Client: The target is (R)-2-hydroxyglutarate dehydrogenase (hgdH) from Acidaminococcus fermentans.

Target sequence: MKVLCYGVRDVELPIFEACNKEFGYDIKCVPDYLNTKETAEMAAGFDAVILRGNCFANKQNLDIYKKLGVKYILTRTAGTDHIDKEYAKELGFPMAFVPRYSPNAIAELAVTQAMMLLRHTAYTTSRTAKKNFKVDAFMFSKEVRNCTVGVVGLGRIGRVAAQIFHGMGATVIGEDVFEIKGIEDYCTQVSLDEVLEKSDIITIHAPYIKENGAVVTRDFLKKMKDGAILVNCARGQLVDTEAVIEAVESGKLGGYGCDVLDGEASVFGKDLEGQKLENPLFEKLVDLYPRVLITPHLGSYTDEAVKNMVEVSYQNLKDLAETGDCPNKIK

Starting nanobody, numbered sequentially along the chain: QLQLVESGGGLVQPGGSLRLSCAASGFTFSSYAMAWVRQPHGKGLEYIATISYSGSTTYYSDSVKGRFTISRDNAKNTLYLQMNSLKPEDTAMYYCARTIFVDSGYTYDYKGQGTQVTVSS

Here is the predicted structure of the unmutated complex.
Amino acid sequence: MKVLCYGVRDVELPIFEACNKEFGYDIKCVPDYLNTKETAEMAAGFDAVILRGNCFANKQNLDIYKKLGVKYILTRTAGTDHIDKEYAKELGFPMAFVPRYSPNAIAELAVTQAMMLLRHTAYTTSRTAKKNFKVDAFMFSKEVRNCTVGVVGLGRIGRVAAQIFHGMGATVIGEDVFEIKGIEDYCTQVSLDEVLEKSDIITIHAPYIKENGAVVTRDFLKKMKDGAILVNCARGQLVDTEAVIEAVESGKLGGYGCDVLDGEASVFGKDLEGQKLENPLFEKLVDLYPRVLITPHLGSYTDEAVKNMVEVSYQNLKDLAETGDCPNKIK
Amino acid sequence: QLQLVESGGGLVQPGGSLRLSCAASGFTFSSYAMAWVRQPHGKGLEYIATISYSGSTTYYSDSVKGRFTISRDNAKNTLYLQMNSLKPEDTAMYYCARTIFVDSGYTYDYKGQGTQVTVSS
């Protein structure tokens, strides 16, 4: 089984090779994304491909794959919107994805952004990087053990975030649309209004349900404590970006941290230093540093997350090749 | 036995109102998020509204926002949908659904037999 793996970064290569010991595929890893006719033609002589979110399995590239004799389309992503699923099914491609890979990776990044905002480390270190070692009043901080931390969404990732903040000594409350059992040792489940009213730090770990729209609205922000911190490492669409900018500018939010943006494809993964950003809301967010922290969708860029993405993708391929089905098949 | 029984449908003129009810049994109703979905004739299921287990949080599709109100009475194991300012486009079979969370979102693990709502002159 010959497998072409797209969008593989140098630091990930050892993980791809180590995971392959149990599978024995003939793998080729390339840094390129599936985004042109030329990169689609790289699959000549391969039986399967493993894609990433910046790969476009559109009609043109799927036609090329069909002509080249590619049989299986895997993606090491939870999202599948980069694949024209209906056309791929029409052409007869079995497809599989990775529904989850590391709740700890995402939760840790959210905690990190919250703590950087709480302790003012972006502000402080940006100054010391310029040899300014003066201590000022903007560096004065509340200790997290004196904070209430609100977790919106108590799925796998939200529960890990709750456990970490609890281990740091915070009072942890959380909200979910379901009654969540087994969290009582580290989190009190409360209403959304109580999370908004009581929390010094709110971290968003809810799924994005298109039908429900954004969770963080102007009304959500209005109900938050003055000067509270908000972090979103889940989905960009959960947050009304304009509303958050207004809240930071007014001082309603003391800080905002994110690893995702609604429309992030226009900026994430690109070197735009010295350029005006096309989206004016993103320009404003960048200008609000260090009260706004943006990481460019790094939540899954960890050793354990990559290992799980790769292992599940290899297993999905094995299951499809041996049985024609797998638990993670894209339907 | 898990049961969801919808009622309150019928024929109504445009601009009218209806209130749907859903009687739940066979599970701990107060532990589950609940939803209303509808199926217009010859079409797939359309999401309408979701309500959290306690009733404290609600979500609505854009097509019904501001016109429909989802609510629940956990003491009576009953889910409700108040439908105001009804339009011909609201004509559909309406289903009460129990919501569960799966990996990347919500899905319905059980829905009732439905109640027909028809909006026409």
């Amino acid at each position: 089984m010959k497998v072409l793996c797209y969008g593989v970064r140098d630091v990930e290569l050892p993980i791809f090779e180590a995971c392959n010991k149990e599978f024995g595929y003939d793998i080729k890893c390339v840094p390129d994304y599936l985004n042109t006719k030329e990169t689609a033609e790289m699959a000549a002589g391969f039986d399967a491909v493993i894609l990433r979110g910046n790969c476009f399995a559109n009609k043109q590239n799927l036609d090329i794959y069909k002509k080249l004799g590619v049989k299986y389309i895997l993606t090491r992503t939870a999202g599948t919107d980069h694949i024209d699923k209906e056309y791929a099914k029409e052409l007869g491609f079995p497809m599989a994805f990775v529904p989850r890979y590391s709740p700890n990776a995402i939760a840790e990044l959210a905690v990190t952004q919250a703590m950087m905002l709480l302790r003012h480390t972006a502000y402080t270190t940006s100054r010391t990087a310029k040899k300014n070692f003066k201590v000022d009043a903007f560096m004065f901080s509340k200790e997290v053990r004196n904070c209430t931390v609100g977790v919106v969404g108590l799925g796998r990732i939200g529960r890990v975030a709750a456990q970490i903040f609890h281990g740091m000594g915070a009072t942890v409350i959380g909200e979910d649309v379901f009654e969540i059992k087994g969290i009582e040792d580290y989190c009190t489940q409360v209403s959304l209004d109580e999370v908004l009213e009581k929390s010094d730090i709110i971290t968003i770990h809810a799924p994005y349900i298109k039908e429900n729209g954004a969770v963080v609205t102007r009304d959500f922000l209005k109900k938050m404590k003055d000067g509270a911190i908000l972090v979103n490492c889940a989905r960009g669409q959960l947050v009304d970006t304009e509303a958050v900018i207004e809240a930071v500018e007014s001082g309603k939010l003391g800080g905002y941290g994110c690893d995702v943006l609604d429309g992030e494809a226009s900026v994430f993964g690109k070197d735009l230093e010295g350029q005006k950003l096309e989206n004016p809301l993103f320009e404003k967010l960048v200008d609000l540093y260090p009260r706004v922290l943006i990481t460019p969708h790094l939540g899954s860029y960890t050793d354990e997350a990559v290992k799980n993405m790769v292992e599940v993708s290899y297993q999905n391929l094995k299951d499809l090749a041996e049985t024609g089905d797998c638990p993670n098949k894209i339907k | 036995q898990l049961q969801l029984v919808e009622s309150g449908g019928g024929l109504v003129q445009p601009g009218g109102s209806l209130r749907l009810s859903c009687a739940a049994s066979g599970f701990t109703f107060s532990s589950y998020a609940m939803a209303w979905v509808r199926q217009p004739h010859g079409k797939g299921l359309e999401y309408i509204a979701t309500i959290s287990y306690s009733g404290s949080t609600t979500y609505y599709s854009d097509s019904v926002k501001g016109r429909f109100t989802i609510s629940r009475d956990n003491a009576k194991n009953t889910l409700y949908l108040q439908m105001n300012s009804l339009k011909p486009e609201d004509t559909a079979m309406y289903y009460c659904a129990r919501t569960i969370f799966v990996d990347s979102g919500y899905t319905y693990d059980y829905k009732g037999q439905g109640t027909q709502v028809t909006v026409s002159s």

Consultant: All structures and binding effects discussed here are model predictions, not experimental findings.

Client: Is the nanobody variant with Y53W, F101Y and Y106K likely to gain or lose affinity?

Consultant: Likely neither; it is predicted to fare as poorly as the start. It enlarges a ring in CDR2, while in CDR3 it adds a hydroxyl and trades a ring for a positive charge. Neither design settles into a reliable pose, so there are no contacts to compare. The start remains the incumbent, the design to beat.

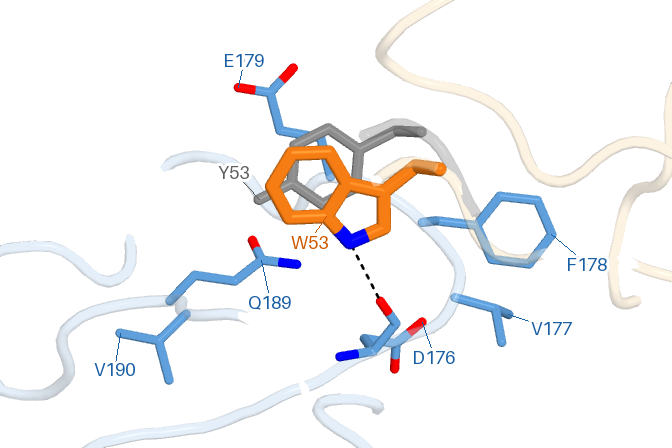
Y53W near target V177, F178 and E179, with the old side chain gray, the new one orange and target residues blue. Throughout, dashed lines are the polar contacts of just the one model drawn; the text follows the consensus of the predictions, so the two can differ.

Client: Does combining Y32W with F101Y and Y106K leave binding unchanged?

Consultant: Yes, predicted binding stays just as poor. The tryptophan now sits in CDR1, but the nanobody still cannot be placed with confidence. Nothing carries forward.

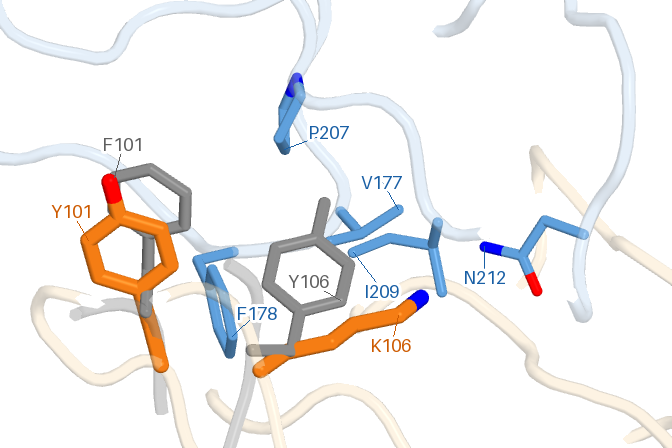
Y106K and F101Y with target V177, F178, P207 and I209.

Client: Is F101Y alone likely to be harmful to binding?

Consultant: No, it is predicted to be highly beneficial. A well-defined pose appears, in which binder Y101 hydrogen-bonds to target D176 and rests against D176 and F178. The added hydroxyl plausibly gives that carboxylate a partner, which phenylalanine cannot. Both earlier variants also contain F101Y, so suspicion falls on their shared Y106K. This variant becomes the incumbent.

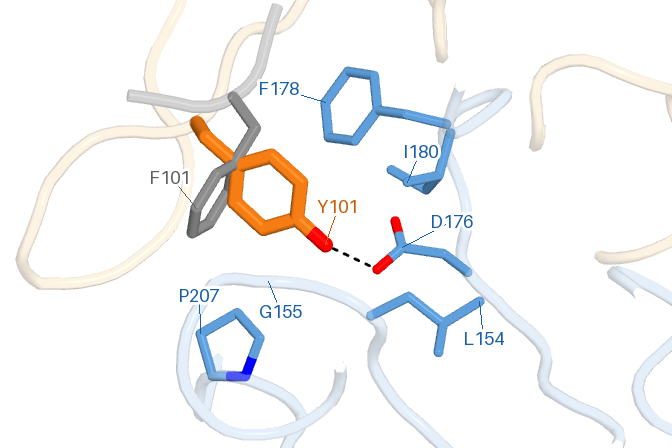
F101Y with target G155, D176, F178 and P207.

Client: Assess whether adding A33G, T99L and Y106K is likely to gain or lose affinity.

Consultant: It is likely to lose a great deal, and the pose becomes uncertain. In the incumbent, binder A33 touches target V177 and F178, binder T99 meets F178, and binder Y106 covers both along with target P207 and I209. Glycine removes a methyl group, leucine adds bulk, and lysine brings a charge to this nonpolar patch. Any of them could contribute.

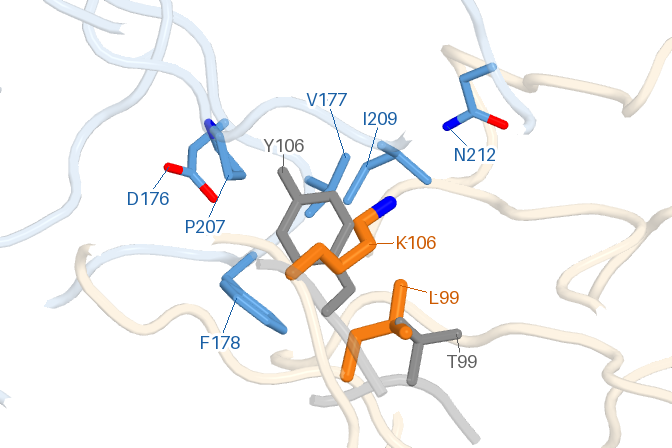
Y106K and T99L with target V177, F178, P207 and I209.

Client: Do T99L and Y106K leave binding unchanged if A33 stays?

Consultant: No, predicted binding again falls steeply, with no dependable pose. The loss therefore does not require A33G. Leucine may crowd target F178, or lysine may be a poor replacement for the ring lying across the hydrophobic patch, but the two effects are not separated.

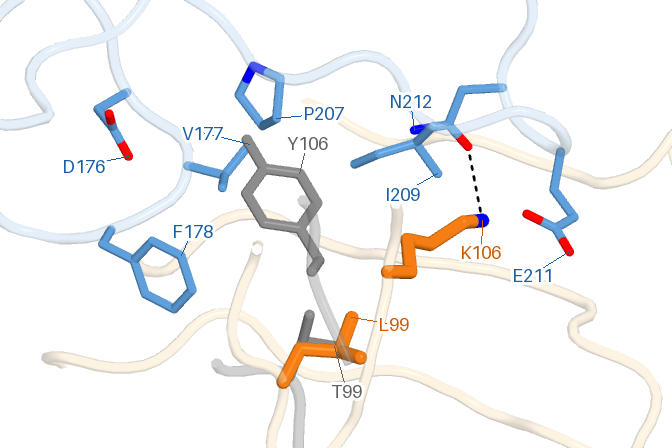
Y106K and T99L beside target F178, P207, I209 and N212.

Client: Are Y101I, D103W and Y106M together likely to be harmful?

Consultant: Yes, likely very harmful, and no clear binding mode remains. All three lie in CDR3. Isoleucine cannot keep the hydrogen bond to target D176. Tryptophan cannot keep the salt bridge that binder D103 makes with target R100, next to F97 and P99. Methionine puts a flexible chain where a broad ring covers target V177, F178, P207 and I209. The blame cannot be divided, and the F101Y design remains the incumbent.

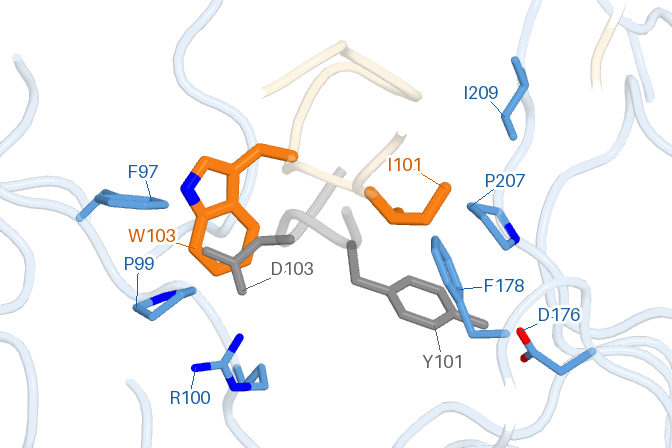
Y101I and D103W with target F97, P99, R100, D176 and F178.

Client: Is a variant with T57R, Y59F, V102T and Y106I likely to gain or lose affinity?

Consultant: Likely to gain, by a wide margin. Binder T57 in CDR2 only grazes target E175 and L192, whereas the longer arginine lies against both and forms a salt bridge with E175. Nearby, binder F59 keeps the contact with target N212 and adds V177. Position 102 makes no lasting contact either way.

There are losses too: binder I106 holds target F178 and I209 but gives up V177 and P207, and binder Y47 loses its hydrogen bond to target N212. The salt bridge is an attractive explanation for the net gain, though it is not isolated. All four substitutions enter the incumbent.

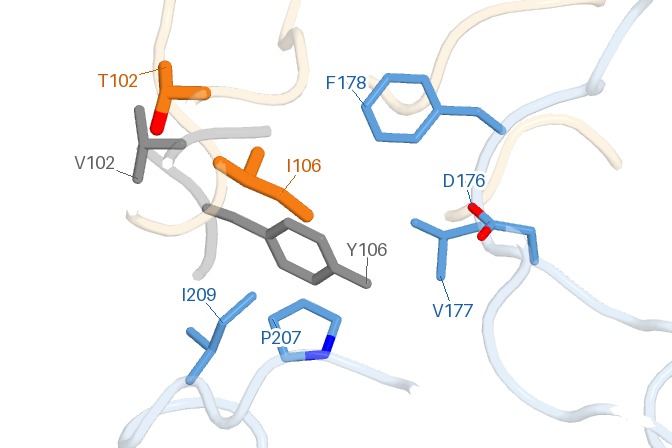
Y106I and V102T with target V177, F178, P207 and I209.

Client: Does the set S31E, Y32V, S52W and Y53F leave binding unchanged?

Consultant: No, modelled binding drops sharply and the placement becomes unreliable. These CDR1 and CDR2 residues grip one target loop. Binder S31 hydrogen-bonds to target E179, binder Y32 leans on target F178, and binder S52 meets target V177. Binder Y53 spans all three, and both it and S31 make backbone-to-backbone hydrogen bonds with the loop. Glutamate may repel E179, valine may fall short of F178, and tryptophan may force the backbones apart. None is kept.

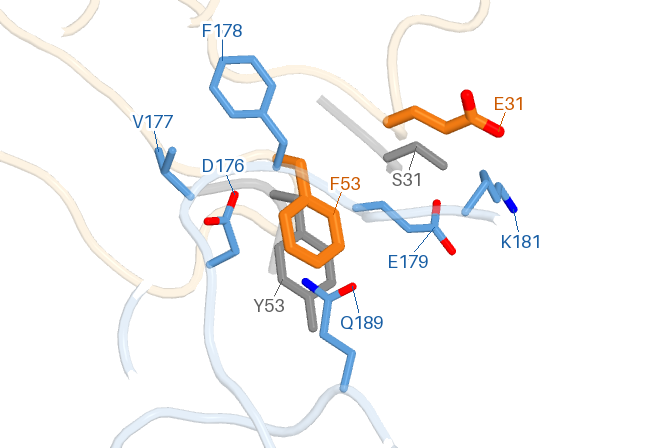
Y53F and S31E with target V177, F178, E179 and K181.

Client: Is the combination of Y101R, S104Y and I106W likely to hurt binding?

Consultant: No, it is likely neutral. Binder R101 replaces the hydrogen bond to target D176 with a salt bridge, keeps F178, and touches G155 instead of P207. Binder Y104 reaches target A78 and G79, where serine has no stable partner. Binder W106 adds target V177 to F178 and I209. Elsewhere, binder T99 gains target F178 while binder A33 loses target V177. The new contacts bring no clear predicted benefit, so the incumbent stays.

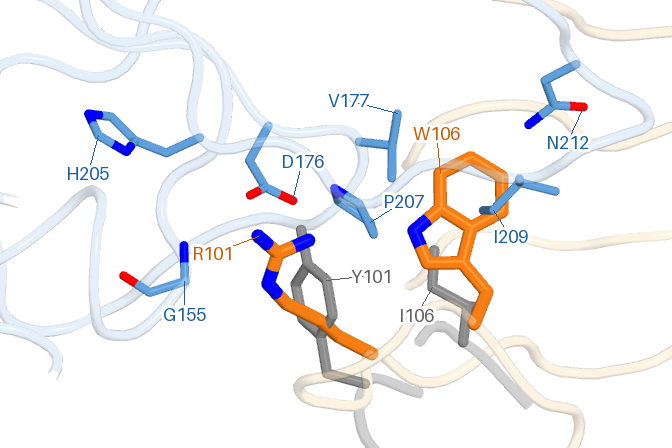
Y101R and I106W with target G155, D176, V177 and I209.

Client: Would T102E with I106L be expected to gain or lose affinity?

Consultant: It is expected to lose a little. Leucine touches target F178 and I209 just as isoleucine does, and neither threonine nor glutamate at binder position 102 engages the target consistently. The contacts do not explain the dip, and the pair is dropped.

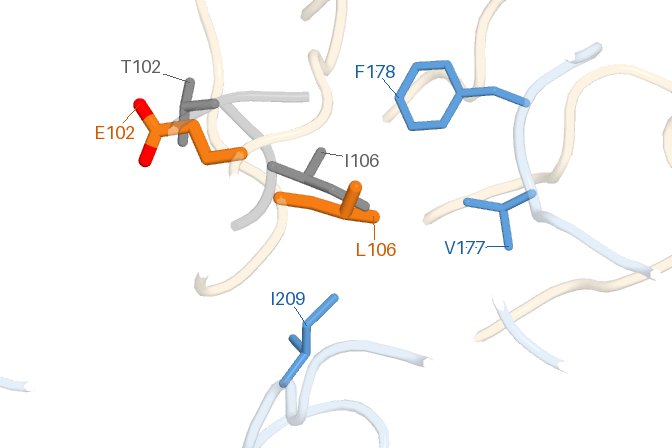
I106L and T102E with target V177, F178 and I209.

Client: Do T50A, F59W, Y101R, S104E and I106Y leave binding unchanged?

Consultant: No, predicted binding goes up. Tyrosine at binder position 106 recovers target V177 and P207 while keeping F178 and I209. Binder R101 again pairs with target D176, and binder E104 picks up target F97. Binder W59 keeps target V177 and N212, and position 50 stays out of steady contact. Binder T99 and D103 also gain packing against target F178 and R100, respectively.

Fuller coverage of the hydrophobic patch may help, but no single substitution can take the credit, and Y101R also appears in a neutral variant. All five join the incumbent.

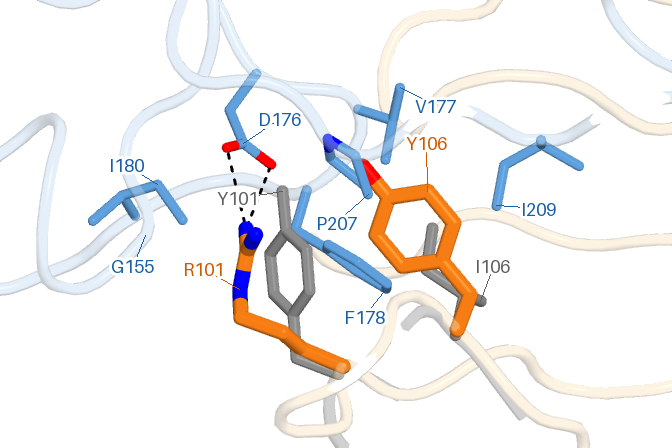
Y101R and I106Y with target D176, V177, F178, P207 and I209.

Client: Is T28D with D103P likely to be harmful?

Consultant: No, likely neutral. In CDR1, binder T28 has no regular partner, while aspartate forms a salt bridge with target K181 but also sits near the like-charged E179. Proline at binder position 103 gives up the salt bridge to target R100 and lies against F97 and P99. Binder E104 shifts from target F97 to a hydrogen bond with T80. These exchanges may cancel, and the incumbent stands.

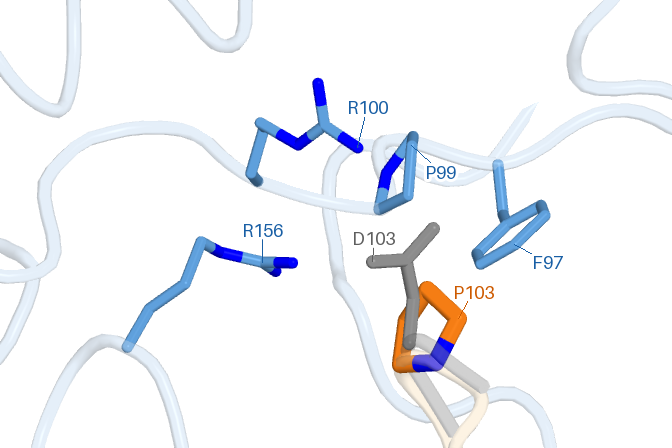
D103P with target F97, P99, R100 and R156.

Client: Assess whether the A50T, W59H and Y106W variant is likely to gain or lose affinity.

Consultant: It is likely to lose heavily. The smaller, more polar binder H59 keeps target N212 but loses V177. Binder W106 retains only target I209, and binder T50 merely brushes target N212. Other CDR3 contacts shift as well: binder T99 leaves target F178 and binder R101 leaves target G155, although binder E104 gains target T80.

A weaker hold on target V177 and F178 is the probable cause. Yet T50 and W106 occur together in an earlier neutral variant, so histidine or the combination may matter more than either of those alone.

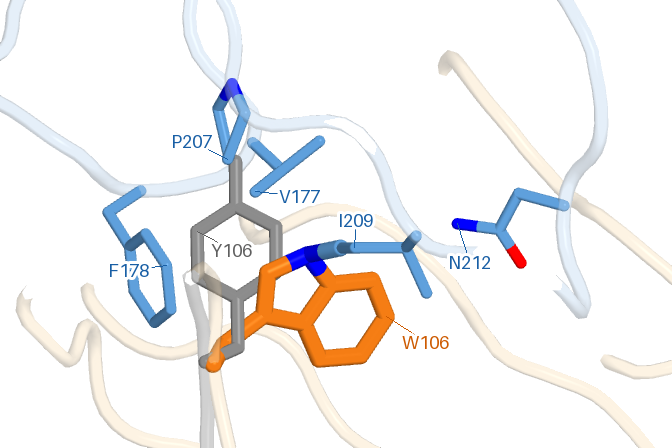
Y106W with target V177, F178, P207 and I209.

Client: Does D103P by itself leave binding unchanged?

Consultant: Yes, computed binding is about the same. Proline again loses target R100, keeps P99 and adds F97, while binder E104 trades target F97 for hydrogen bonding with T80. The salt bridge to R100 thus seems replaceable here, perhaps because the new contacts compensate. The incumbent keeps its aspartate.

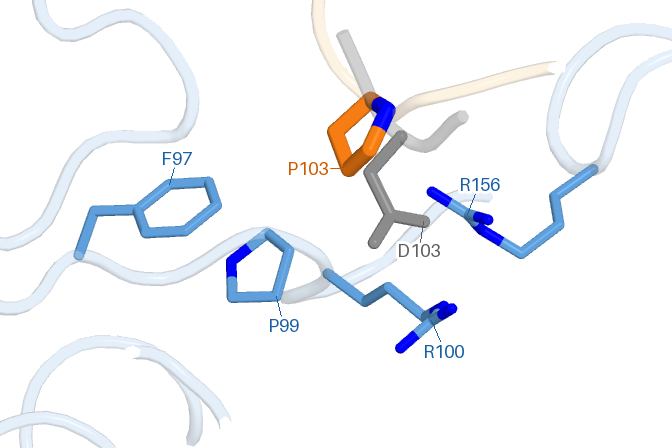
D103P beside target F97, P99 and R100.

Client: Is A50M likely to be harmful to binding?

Consultant: Yes, likely slightly harmful. Methionine at the base of CDR2 reaches target V177, which alanine does not, while binder E104 loses target F97. Several binder side chains already surround V177, so the extra bulk may disturb their fit a little. Alanine stays.

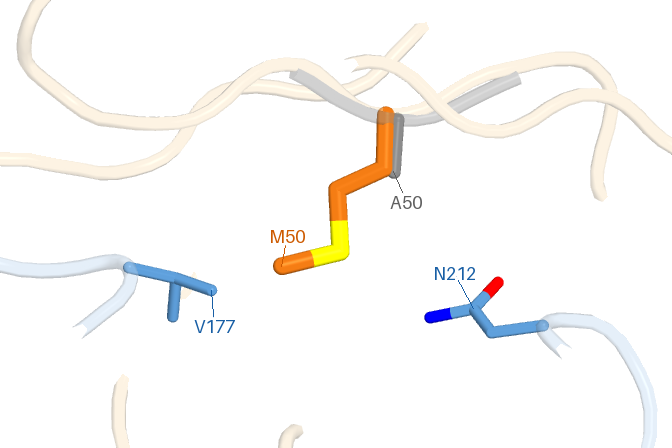
A50M with target V177 and N212.

Client: Which design comes out best overall?

Consultant: The incumbent, which differs from the start by T50A, T57R, Y59W, F101R, V102T and S104E, with tyrosine restored at 106. It is predicted to bind far better than the start, and its interface is modelled with confidence.

Final sequence: QLQLVESGGGLVQPGGSLRLSCAASGFTFSSYAMAWVRQPHGKGLEYIAAISYSGSRTWYSDSVKGRFTISRDNAKNTLYLQMNSLKPEDTAMYYCARTIRTDEGYTYDYKGQGTQVTVSS

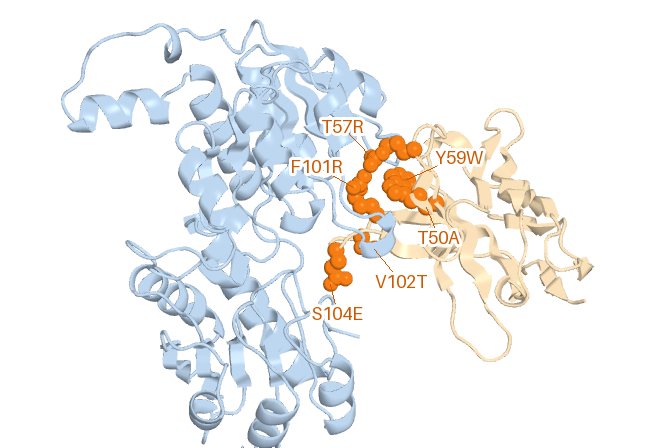
The whole final complex, with the target pale blue, the binder pale orange and side chains that differ from the start as orange spheres.

Client: What does this target want from a binder?

Consultant: The predictions favor a close wrap around target V177 and F178, using small binder residues at A33, S52 and T99 and aromatic rings at Y53, W59 and Y106. Tyrosine at 106 gives the broadest coverage, extending to target P207 and I209, though isoleucine is tolerated.

Around that core, they favor partners for the target's acidic residues. Binder position 101 is the clearest case, with tyrosine or arginine facing target D176. Binder R57 pairs with target E175, and binder S31 hydrogen-bonds to target E179. Backbone hydrogen bonds from binder S31 and Y53 secure the same loop, and binder Y47 bonds to target N212. Binder position 103 is more forgiving, accepting aspartate or proline.

The predictions disfavor phenylalanine at binder position 101 and, mildly, methionine at 50. With less certainty, because these substitutions come in groups, they also argue against lysine at 106, leucine at 99, isoleucine at 101, histidine at 59, an acid at 31 and a bulky ring at 52.